Scientist: The target is a type II toxin-antitoxin system PemK/MazF family toxin from Bacteroidota, possibly just one domain of it.

Target sequence: MIQFKFGDVVLLNFPFSDGTNFKKRPALIINDFNDGDILVCRITSQKHFDKYDIIVENWAKFGLLIPSSIRVHKLATLDKKLFYKKLGSIDFEIEKQVKSLVSQLTDN

Starting binder: RRRRRRRRRRRLRRRRRRAAARQLISYLGEMVARGVRRGMSAAEVIAQQRESLRDQADAYDDDDDDDDDDDRREDVRYAMREAEAFLDEVLRQ

In silico complex, binder last:
Amino acid sequence: MIQFKFGDVVLLNFPFSDGTNFKKRPALIINDFNDGDILVCRITSQKHFDKYDIIVENWAKFGLLIPSSIRVHKLATLDKKLFYKKLGSIDFEIEKQVKSLVSQLTDN
Amino acid sequence: RRRRRRRRRRRLRRRRRRAAARQLISYLGEMVARGVRRGMSAAEVIAQQRESLRDQADAYDDDDDDDDDDDRREDVRYAMREAEAFLDEVLRQ
């Protein structure tokens, strides 16, 4: 079974609502707790300027196709069998930003 | 004035696409060179890059559905055209 670590940038196979068709989606691995699930947050090409959105200036180095951002508050726990492919990893500067925003998620 | 704002907006978006394509192509070139230095054939590296890019081109973003999907699809088409052309050129060398 593959082990994921914080900062991995991946494509996940997501089923459509009909349960039979799949679509690949980029995501950032937040953690792997070794229970068959992974904790992820969304990566999007759409423009968002929320507090928890990180604009990724060096997106190509992380294996992405187009300018993208990380939506740290869009968390999900997913079956790690949905994993399709690793694209790359974020750098230390982005790791710092993600950690900071995660620590703030309950500040309200 | 509305027509002038739309022309300016389109011009900025085209400029951003070209800049993004340059970043992507620069990285693809670095990855091909790195793979060849590690003993892979250029054809093998290029095939891996194409597969990854094409997999992503089919990817969907399911955040906020109020954005214009045509703009995102155009960004993806442009990036893929430029990347595929670059990789084709590298393979010829």

All structures and effects here come from computed predictions, not measurements.

If the binder takes histidine in place of Ala20, glycine in place of Gln23 and leucine in place of Arg72, is the complex more or less stable?

Colleague: Much less stable, by prediction, so the starting design stays. In the first helix, Gln23 hydrogen-bonds to the backbone of target Glu57, Trp59 and Ala60, which glycine cannot replicate. His20 adds a bond to the target's Leu65 backbone, but binder Leu24 leaves target Trp59. Losing the glutamine is a plausible cause, though it isn't isolated.

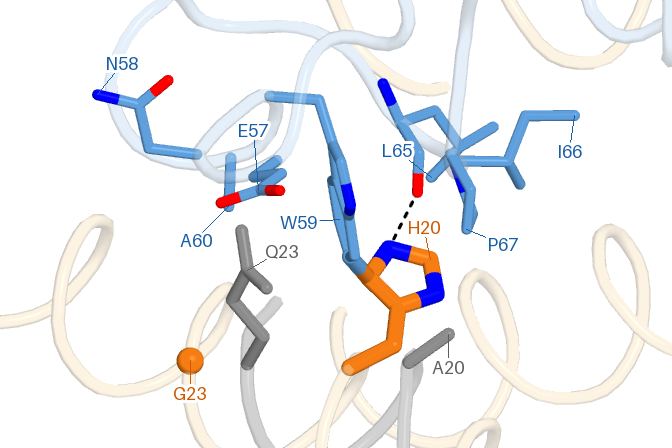
Histidine in place of Ala20 and glycine in place of Gln23 near target Trp59, Ala60 and Pro67, with old side chains gray, new ones orange and target residues blue. Here and below, any dashes link polar atoms that lie close in one sampled model; the description keeps to bonds found in a majority of the models.

Scientist: Up, down or flat: binding with asparagine in place of Ser52 and leucine in place of Ala79?

Colleague: Predicted up, making this the best design so far. In the second helix, Ser52 only grazes the target, while asparagine hydrogen-bonds to target Lys85 and rests against Leu87. In the third helix, position 79 trades target Leu65 for Ile66, a natural hydrophobic partner for leucine. Either substitution could be responsible.

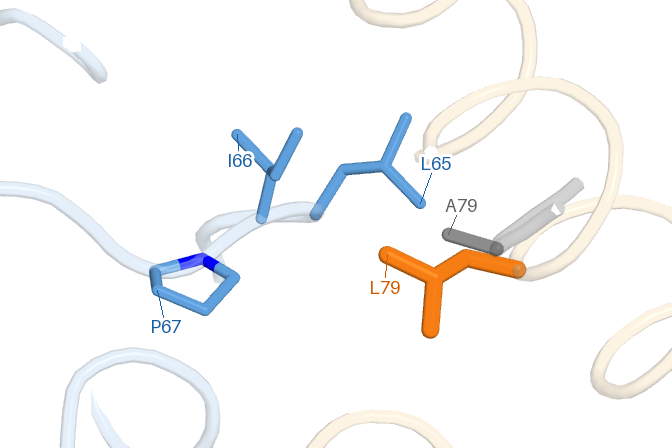
Leucine in place of Ala79, beside target Leu65, Ile66 and Pro67.

Scientist: Building on that, is it a gain, a loss or neutral to put lysine in place of Leu53, threonine in place of Asp58 and arginine in place of Ala59?

Colleague: Computed as neutral, so none is kept. Lys53 preserves leucine's contact with target Leu65 and bonds to the Gly63 backbone. In the binder's loop, position 58 stays marginal and 59 loses a backbone bond to target Lys23. These changes may offset each other.

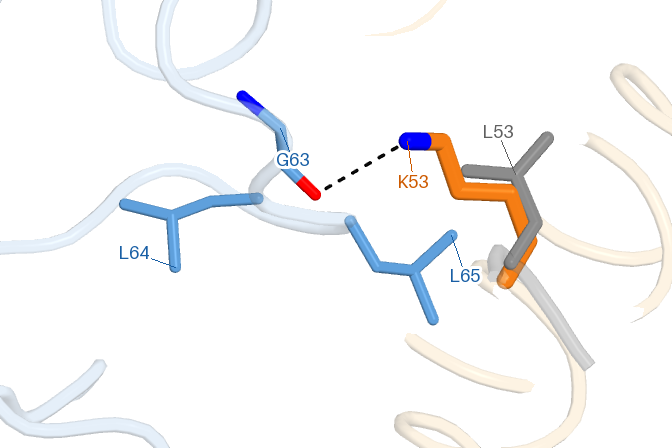
Lysine in place of Leu53, beside target Gly63, Leu64 and Leu65.

Scientist: How would you rate methionine in place of Gln23, lysine in place of Tyr27 and phenylalanine in place of Ala59?

Colleague: Most likely very harmful to predicted binding. Phe59 finds target Pro26, Ser45 and Ile66, but Lys27 gives up tyrosine's contact with target Lys61. Methionine is roughly glutamine's size yet lacks its amide, and the backbone bonds from position 23 vanish, which may outweigh the new packing.

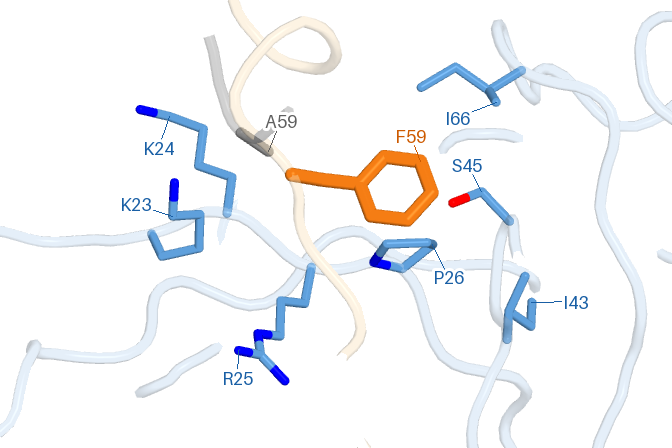
Phenylalanine in place of Ala59, near target Pro26, Ser45 and Ile66.

Scientist: Would phenylalanine in place of Tyr60 and threonine in place of Asp65 make the complex more or less stable?

Colleague: About equally stable in the model, and neither is kept. The loop's aromatic ring moves from target Ser45 and Ile66 to Lys23, while binder Asp62 switches its salt bridge from target Lys23 to Arg25. Binder position 65 has no lasting contact either way. The loop seems to have alternative resting places.

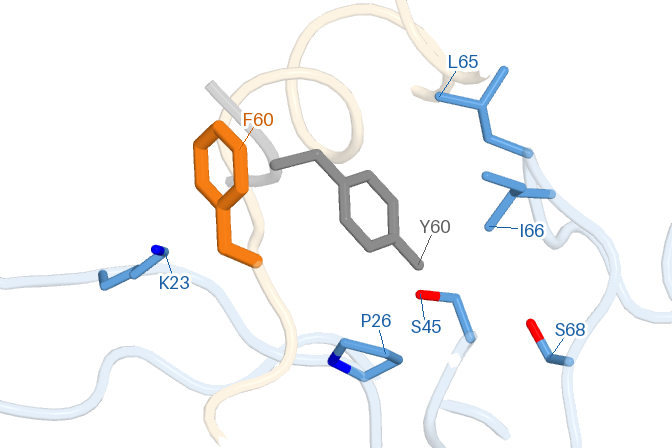
Phenylalanine in place of Tyr60, near target Lys23, Ser45 and Ile66.

Scientist: Which way does binding go with asparagine in place of Gln56 and glutamate in place of Asp62?

Colleague: Sharply down, by prediction. Gln56, in the second helix, lies against target Leu11, Leu64, Leu65 and Leu87 and bonds to the backbone of Gly63 and Leu65. Asparagine, one carbon shorter, loses Leu11, Leu64 and the Leu65 bond, suggesting that reach matters. Glu62 also forfeits the salt bridge to target Lys23.

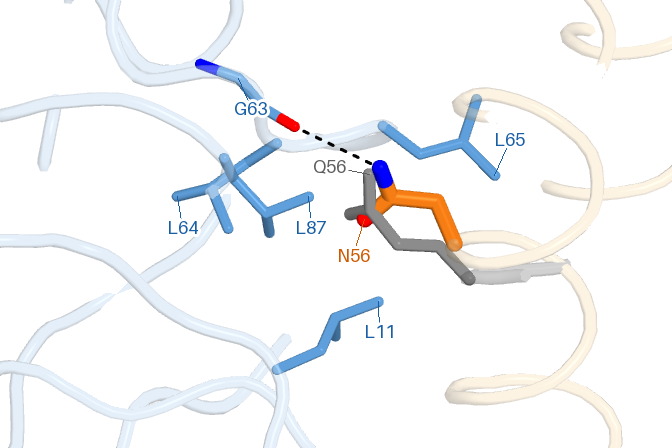
Asparagine in place of Gln56, among target Leu11, Gly63, Leu64, Leu65 and Leu87.

Scientist: How would you label arginine in place of Glu51, glutamate in place of Asp61 and isoleucine in place of Asp67?

Colleague: Neutral for predicted binding, so they are left behind. Reversing the charge at 51 removes a salt bridge to target Lys85, which apparently is dispensable. The two loop positions hardly meet the target before or after.

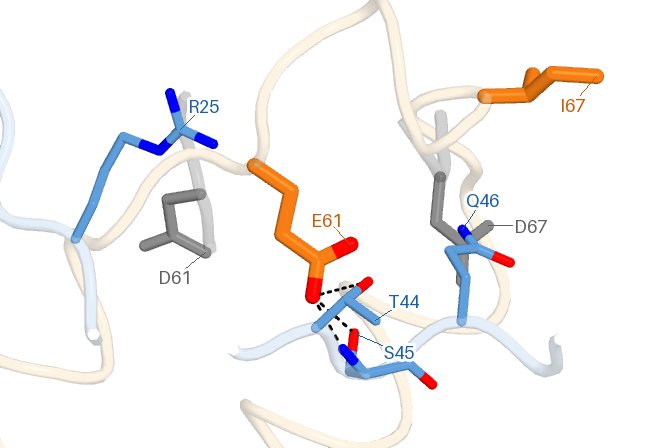
Glutamate in place of Asp61 and isoleucine in place of Asp67 near target Arg25 and Gln46, with the old binder laid onto the new pose.

Scientist: What's your rating for glycine in place of Ala20 and isoleucine in place of Glu51?

Colleague: Strongly harmful, the model suggests. Alanine's methyl group sits against target Trp59 and Pro67, whereas glycine only brushes Trp59 and may also loosen the helix. Ile51 loses the bridge to target Lys85, but so does arginine without evident cost, so I suspect the glycine more.

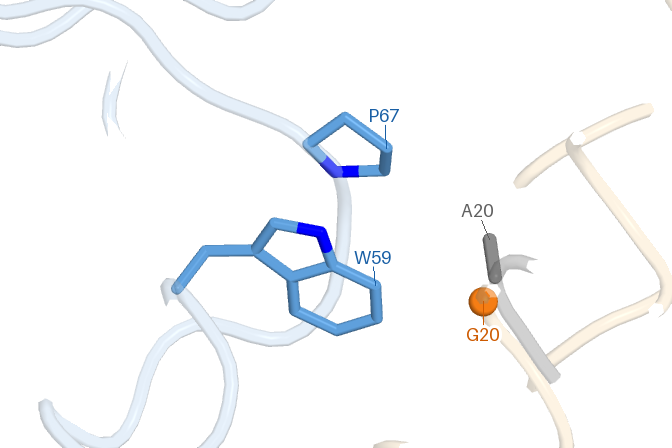
Glycine in place of Ala20, beside target Trp59 and Pro67.

Scientist: Is the complex more or less stable with methionine in place of Leu24, isoleucine in place of Val76 and glutamine in place of Leu79?

Colleague: Predicted to be less stable. Met24 keeps target Trp59, Ile76 moves from a glancing contact onto target Ile66, and Gln79 retains Ile66 while bonding to the Leu65 backbone. The binder's Tyr60 loses target Ile66 and its Asp62 loses target Lys23, but the contacts don't clearly explain the decline.

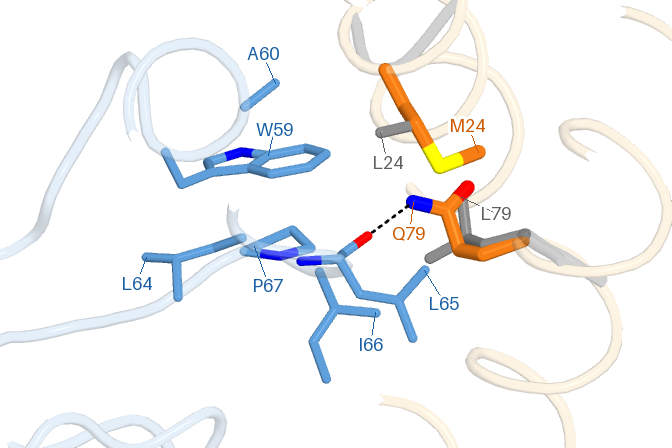
Methionine in place of Leu24 and glutamine in place of Leu79, near target Trp59, Leu65 and Ile66.

Scientist: Does binding rise, fall or stay flat with threonine in place of Asp65 and aspartate in place of Met80?

Colleague: It falls steeply in the prediction. Met80, in the third helix, covers target Leu65, while aspartate makes no stable contact, and binder Leu53 loses that leucine too. Thr65 stays clear of the target and has appeared in a neutral round, so a short, charged side chain beside a hydrophobic patch is the likelier problem.

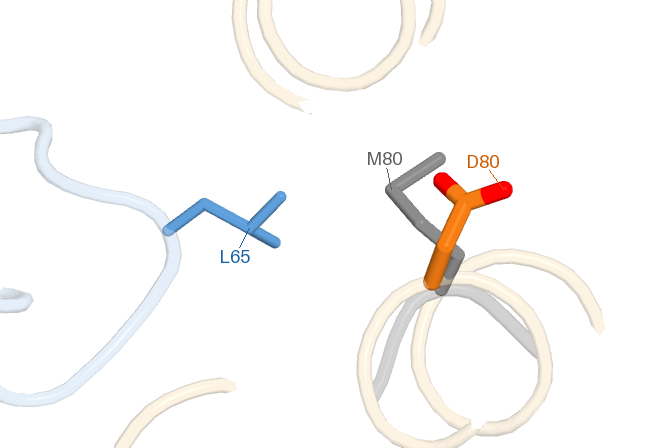
Aspartate in place of Met80, near target Leu65.

Scientist: Gain, loss or neutral: serine in place of Tyr27 and proline in place of Asn52?

Colleague: Neutral as modelled, and not carried forward. Tyr27 touches target Ala60 and Lys61 and bonds to the latter's backbone. Serine touches and bonds to Ala60 instead, while binder Met31 picks up target Lys61. Proline swaps asparagine's bond to target Lys85 for simple packing. Neither original side chain appears essential.

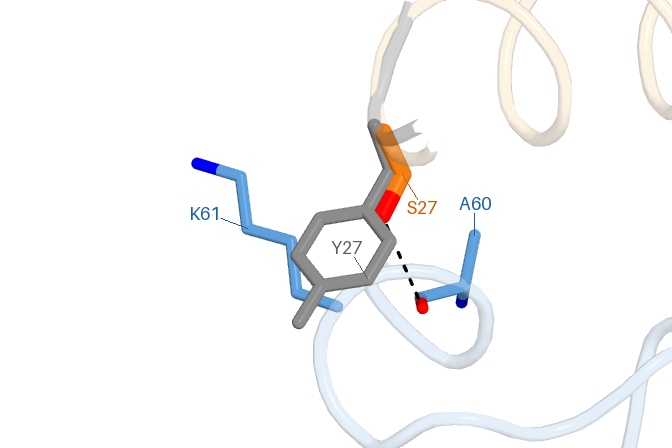
Serine in place of Tyr27, beside target Ala60 and Lys61.

Scientist: How do you rate proline in place of Ala20, valine in place of Asp67 and methionine in place of Arg72?

Colleague: Probably harmful to computed binding. Pro20 still meets target Trp59 and Pro67, but proline lacks the backbone hydrogen a helix needs and may strain it. Met72 loses arginine's hydrogen bond to target Ser45, and position 67 drifts from a faint contact to none. The causes can't be separated.

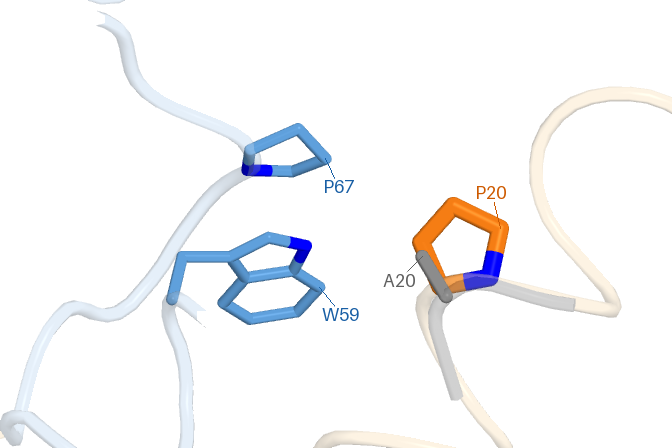
Proline in place of Ala20, beside target Trp59 and Pro67.

Scientist: What happens to the complex's stability with phenylalanine in place of both Gln23 and Leu24?

Colleague: It is predicted to be far lower. Phe23 lies against target Asn58, Trp59 and Ala60 but cannot make glutamine's backbone bonds. Phe24 shifts from target Trp59 to Ala60 and Leu65, and several second-helix contacts disappear. The added bulk may unsettle the fit.

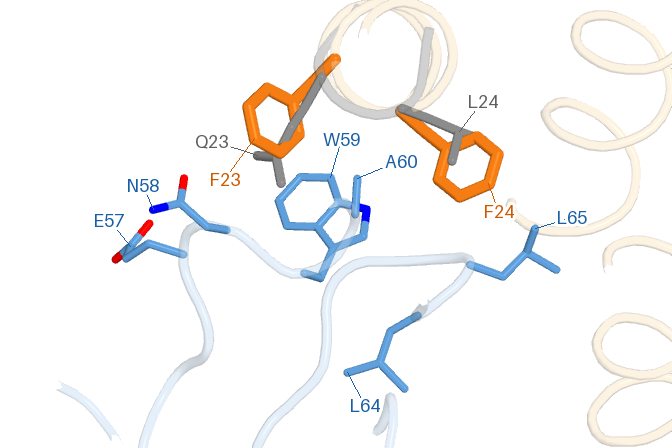
Phenylalanine in place of Gln23 and Leu24, near target Asn58, Trp59, Ala60 and Leu65.

Scientist: Up, down or flat with glutamate in place of Asn52 and methionine in place of Gln56?

Colleague: Far down, according to the model. Met56 touches the same target leucines as glutamine but loses the bonds to the Gly63 and Leu65 backbone. Glu52 only grazes target Lys85 despite the opposite charge. Since proline at 52 seems tolerated, I infer that position 56 needs a polar tip as well as length.

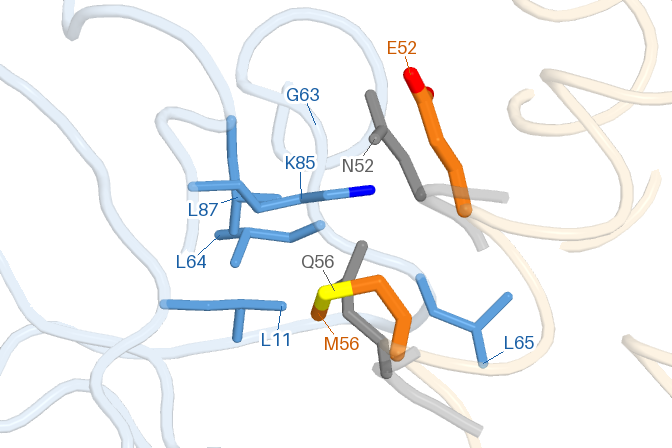
Methionine in place of Gln56 and glutamate in place of Asn52, near target Leu11, Leu65, Lys85 and Leu87.

Scientist: Which label fits glutamate in place of both Asp62 and Asp63, with asparagine in place of Asp66?

Colleague: Neutral, by prediction, so nothing is kept. Glu62 still touches target Lys23 without the salt bridge, and the other two loop positions remain peripheral. That points to Asn56, rather than Glu62, as the trouble when those two are paired.

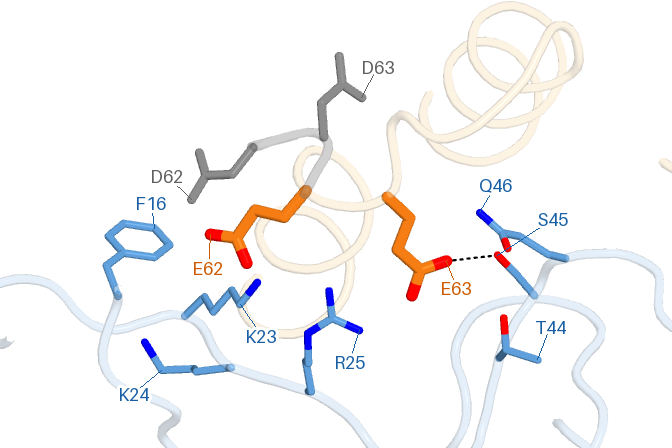
Glutamate in place of Asp62 and Asp63, near target Lys23 and Arg25.

Scientist: How would you rate phenylalanine in place of Gln23 together with glutamine in place of Asp67?

Colleague: Most likely harmful in the model. Position 67 merely loses a fleeting contact with target Gln46, while Phe23 again replaces backbone hydrogen bonds with packing, the probable cause. The decline is smaller than with Phe24 alongside, hinting that the second ring carries its own cost.

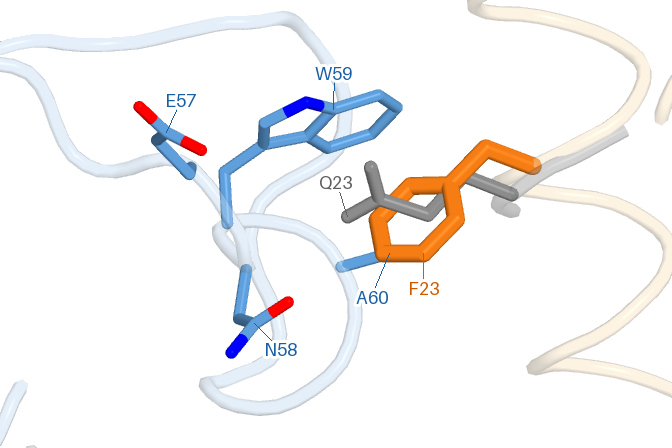
Phenylalanine in place of Gln23, beside target Glu57, Asn58, Trp59 and Ala60.

Scientist: Would serine in place of Glu51, glutamine in place of Ala57 and valine in place of Asp61 leave the complex more or less stable?

Colleague: More stable, by prediction, and this becomes the best design so far. Ser51 hydrogen-bonds to target Lys85 where glutamate forms a salt bridge, and Gln57, like alanine, only skims target Leu65. Val61 goes from brushing target Lys23 to bonding with it through its own backbone, while binder Tyr60 gains target Pro26 and Leu65. A better-seated loop may explain it, though no single substitution can be credited.

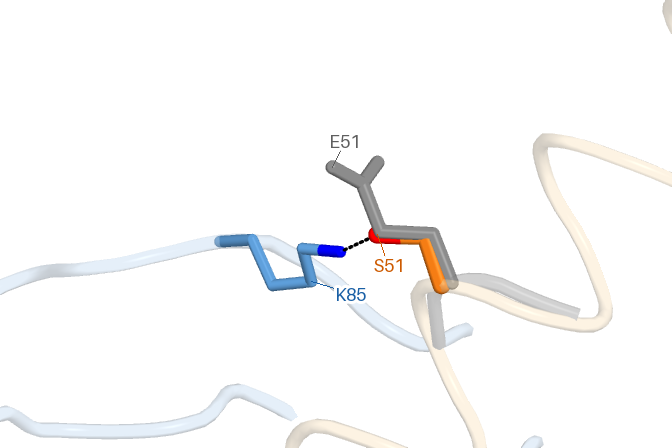
Serine in place of Glu51, beside target Lys85.

Scientist: From there, where does binding go with threonine in place of Asp65 and isoleucine in place of Val76?

Colleague: It is predicted to stay flat, so neither is kept. The larger Ile76 settles onto target Ile66, which valine only brushes, but binder Tyr60 loses target Leu65, perhaps cancelling the gain. Thr65 comes just within reach of target Gln46.

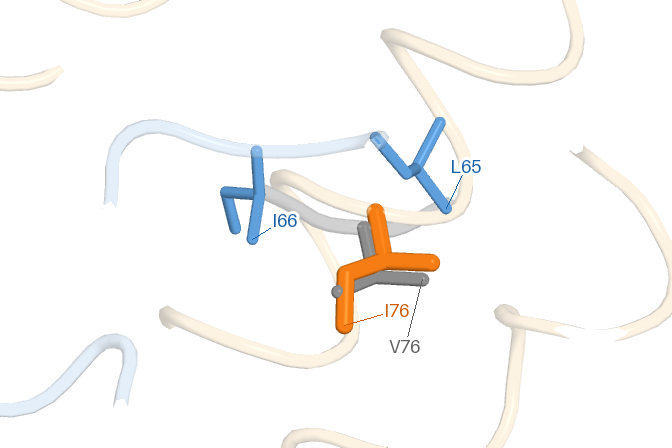
Isoleucine in place of Val76, beside target Leu65 and Ile66.

Scientist: Which design comes out best overall?

Colleague: The one carrying Ser51, Asn52, Gln57, Val61 and Leu79. It is predicted to bind better than the start, with a confidently modelled interface.

Final binder: RRRRRRRRRRRLRRRRRRAAARQLISYLGEMVARGVRRGMSAAEVIAQQRSNLRDQQDAYVDDDDDDDDDDRREDVRYLMREAEAFLDEVLRQ

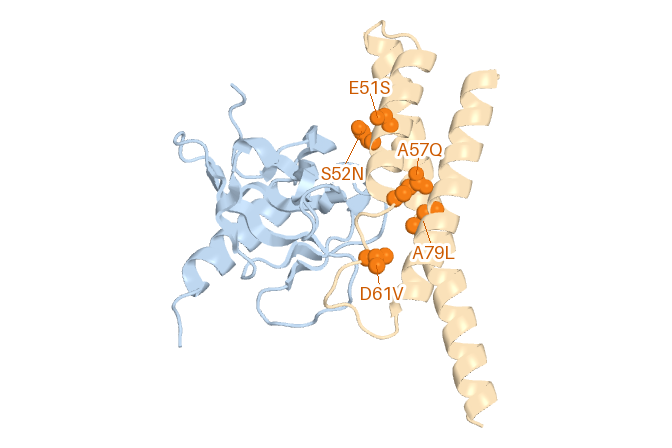
The whole final complex, with the target pale blue, the binder pale orange and side chains that differ from the start as orange spheres.

Scientist: So what does this target want from a binder?

Colleague: The predictions chiefly favor glutamine at binder positions 23 and 56. The first bonds to the target's backbone around Trp59, and the second reaches among the target's leucines to bond with the backbone of Gly63 and Leu65. Every round replacing either fares worse, though always with other substitutions present.

Around them, the predictions favor hydrophobic contact: a small alanine at 20 and leucine at 24 against target Trp59, leucine at 79 on target Ile66, and methionine at 80 on target Leu65. Uncharged polar residues at 51 and 52 suit target Lys85, though these positions, like 27 and much of the loop, tolerate variety.

They argue against shortening either glutamine or removing its amide, against glycine, proline or a bulky ring at 20, and against aspartate at 80. Extra contact is no evident substitute for the glutamines' hydrogen bonds to the target's backbone.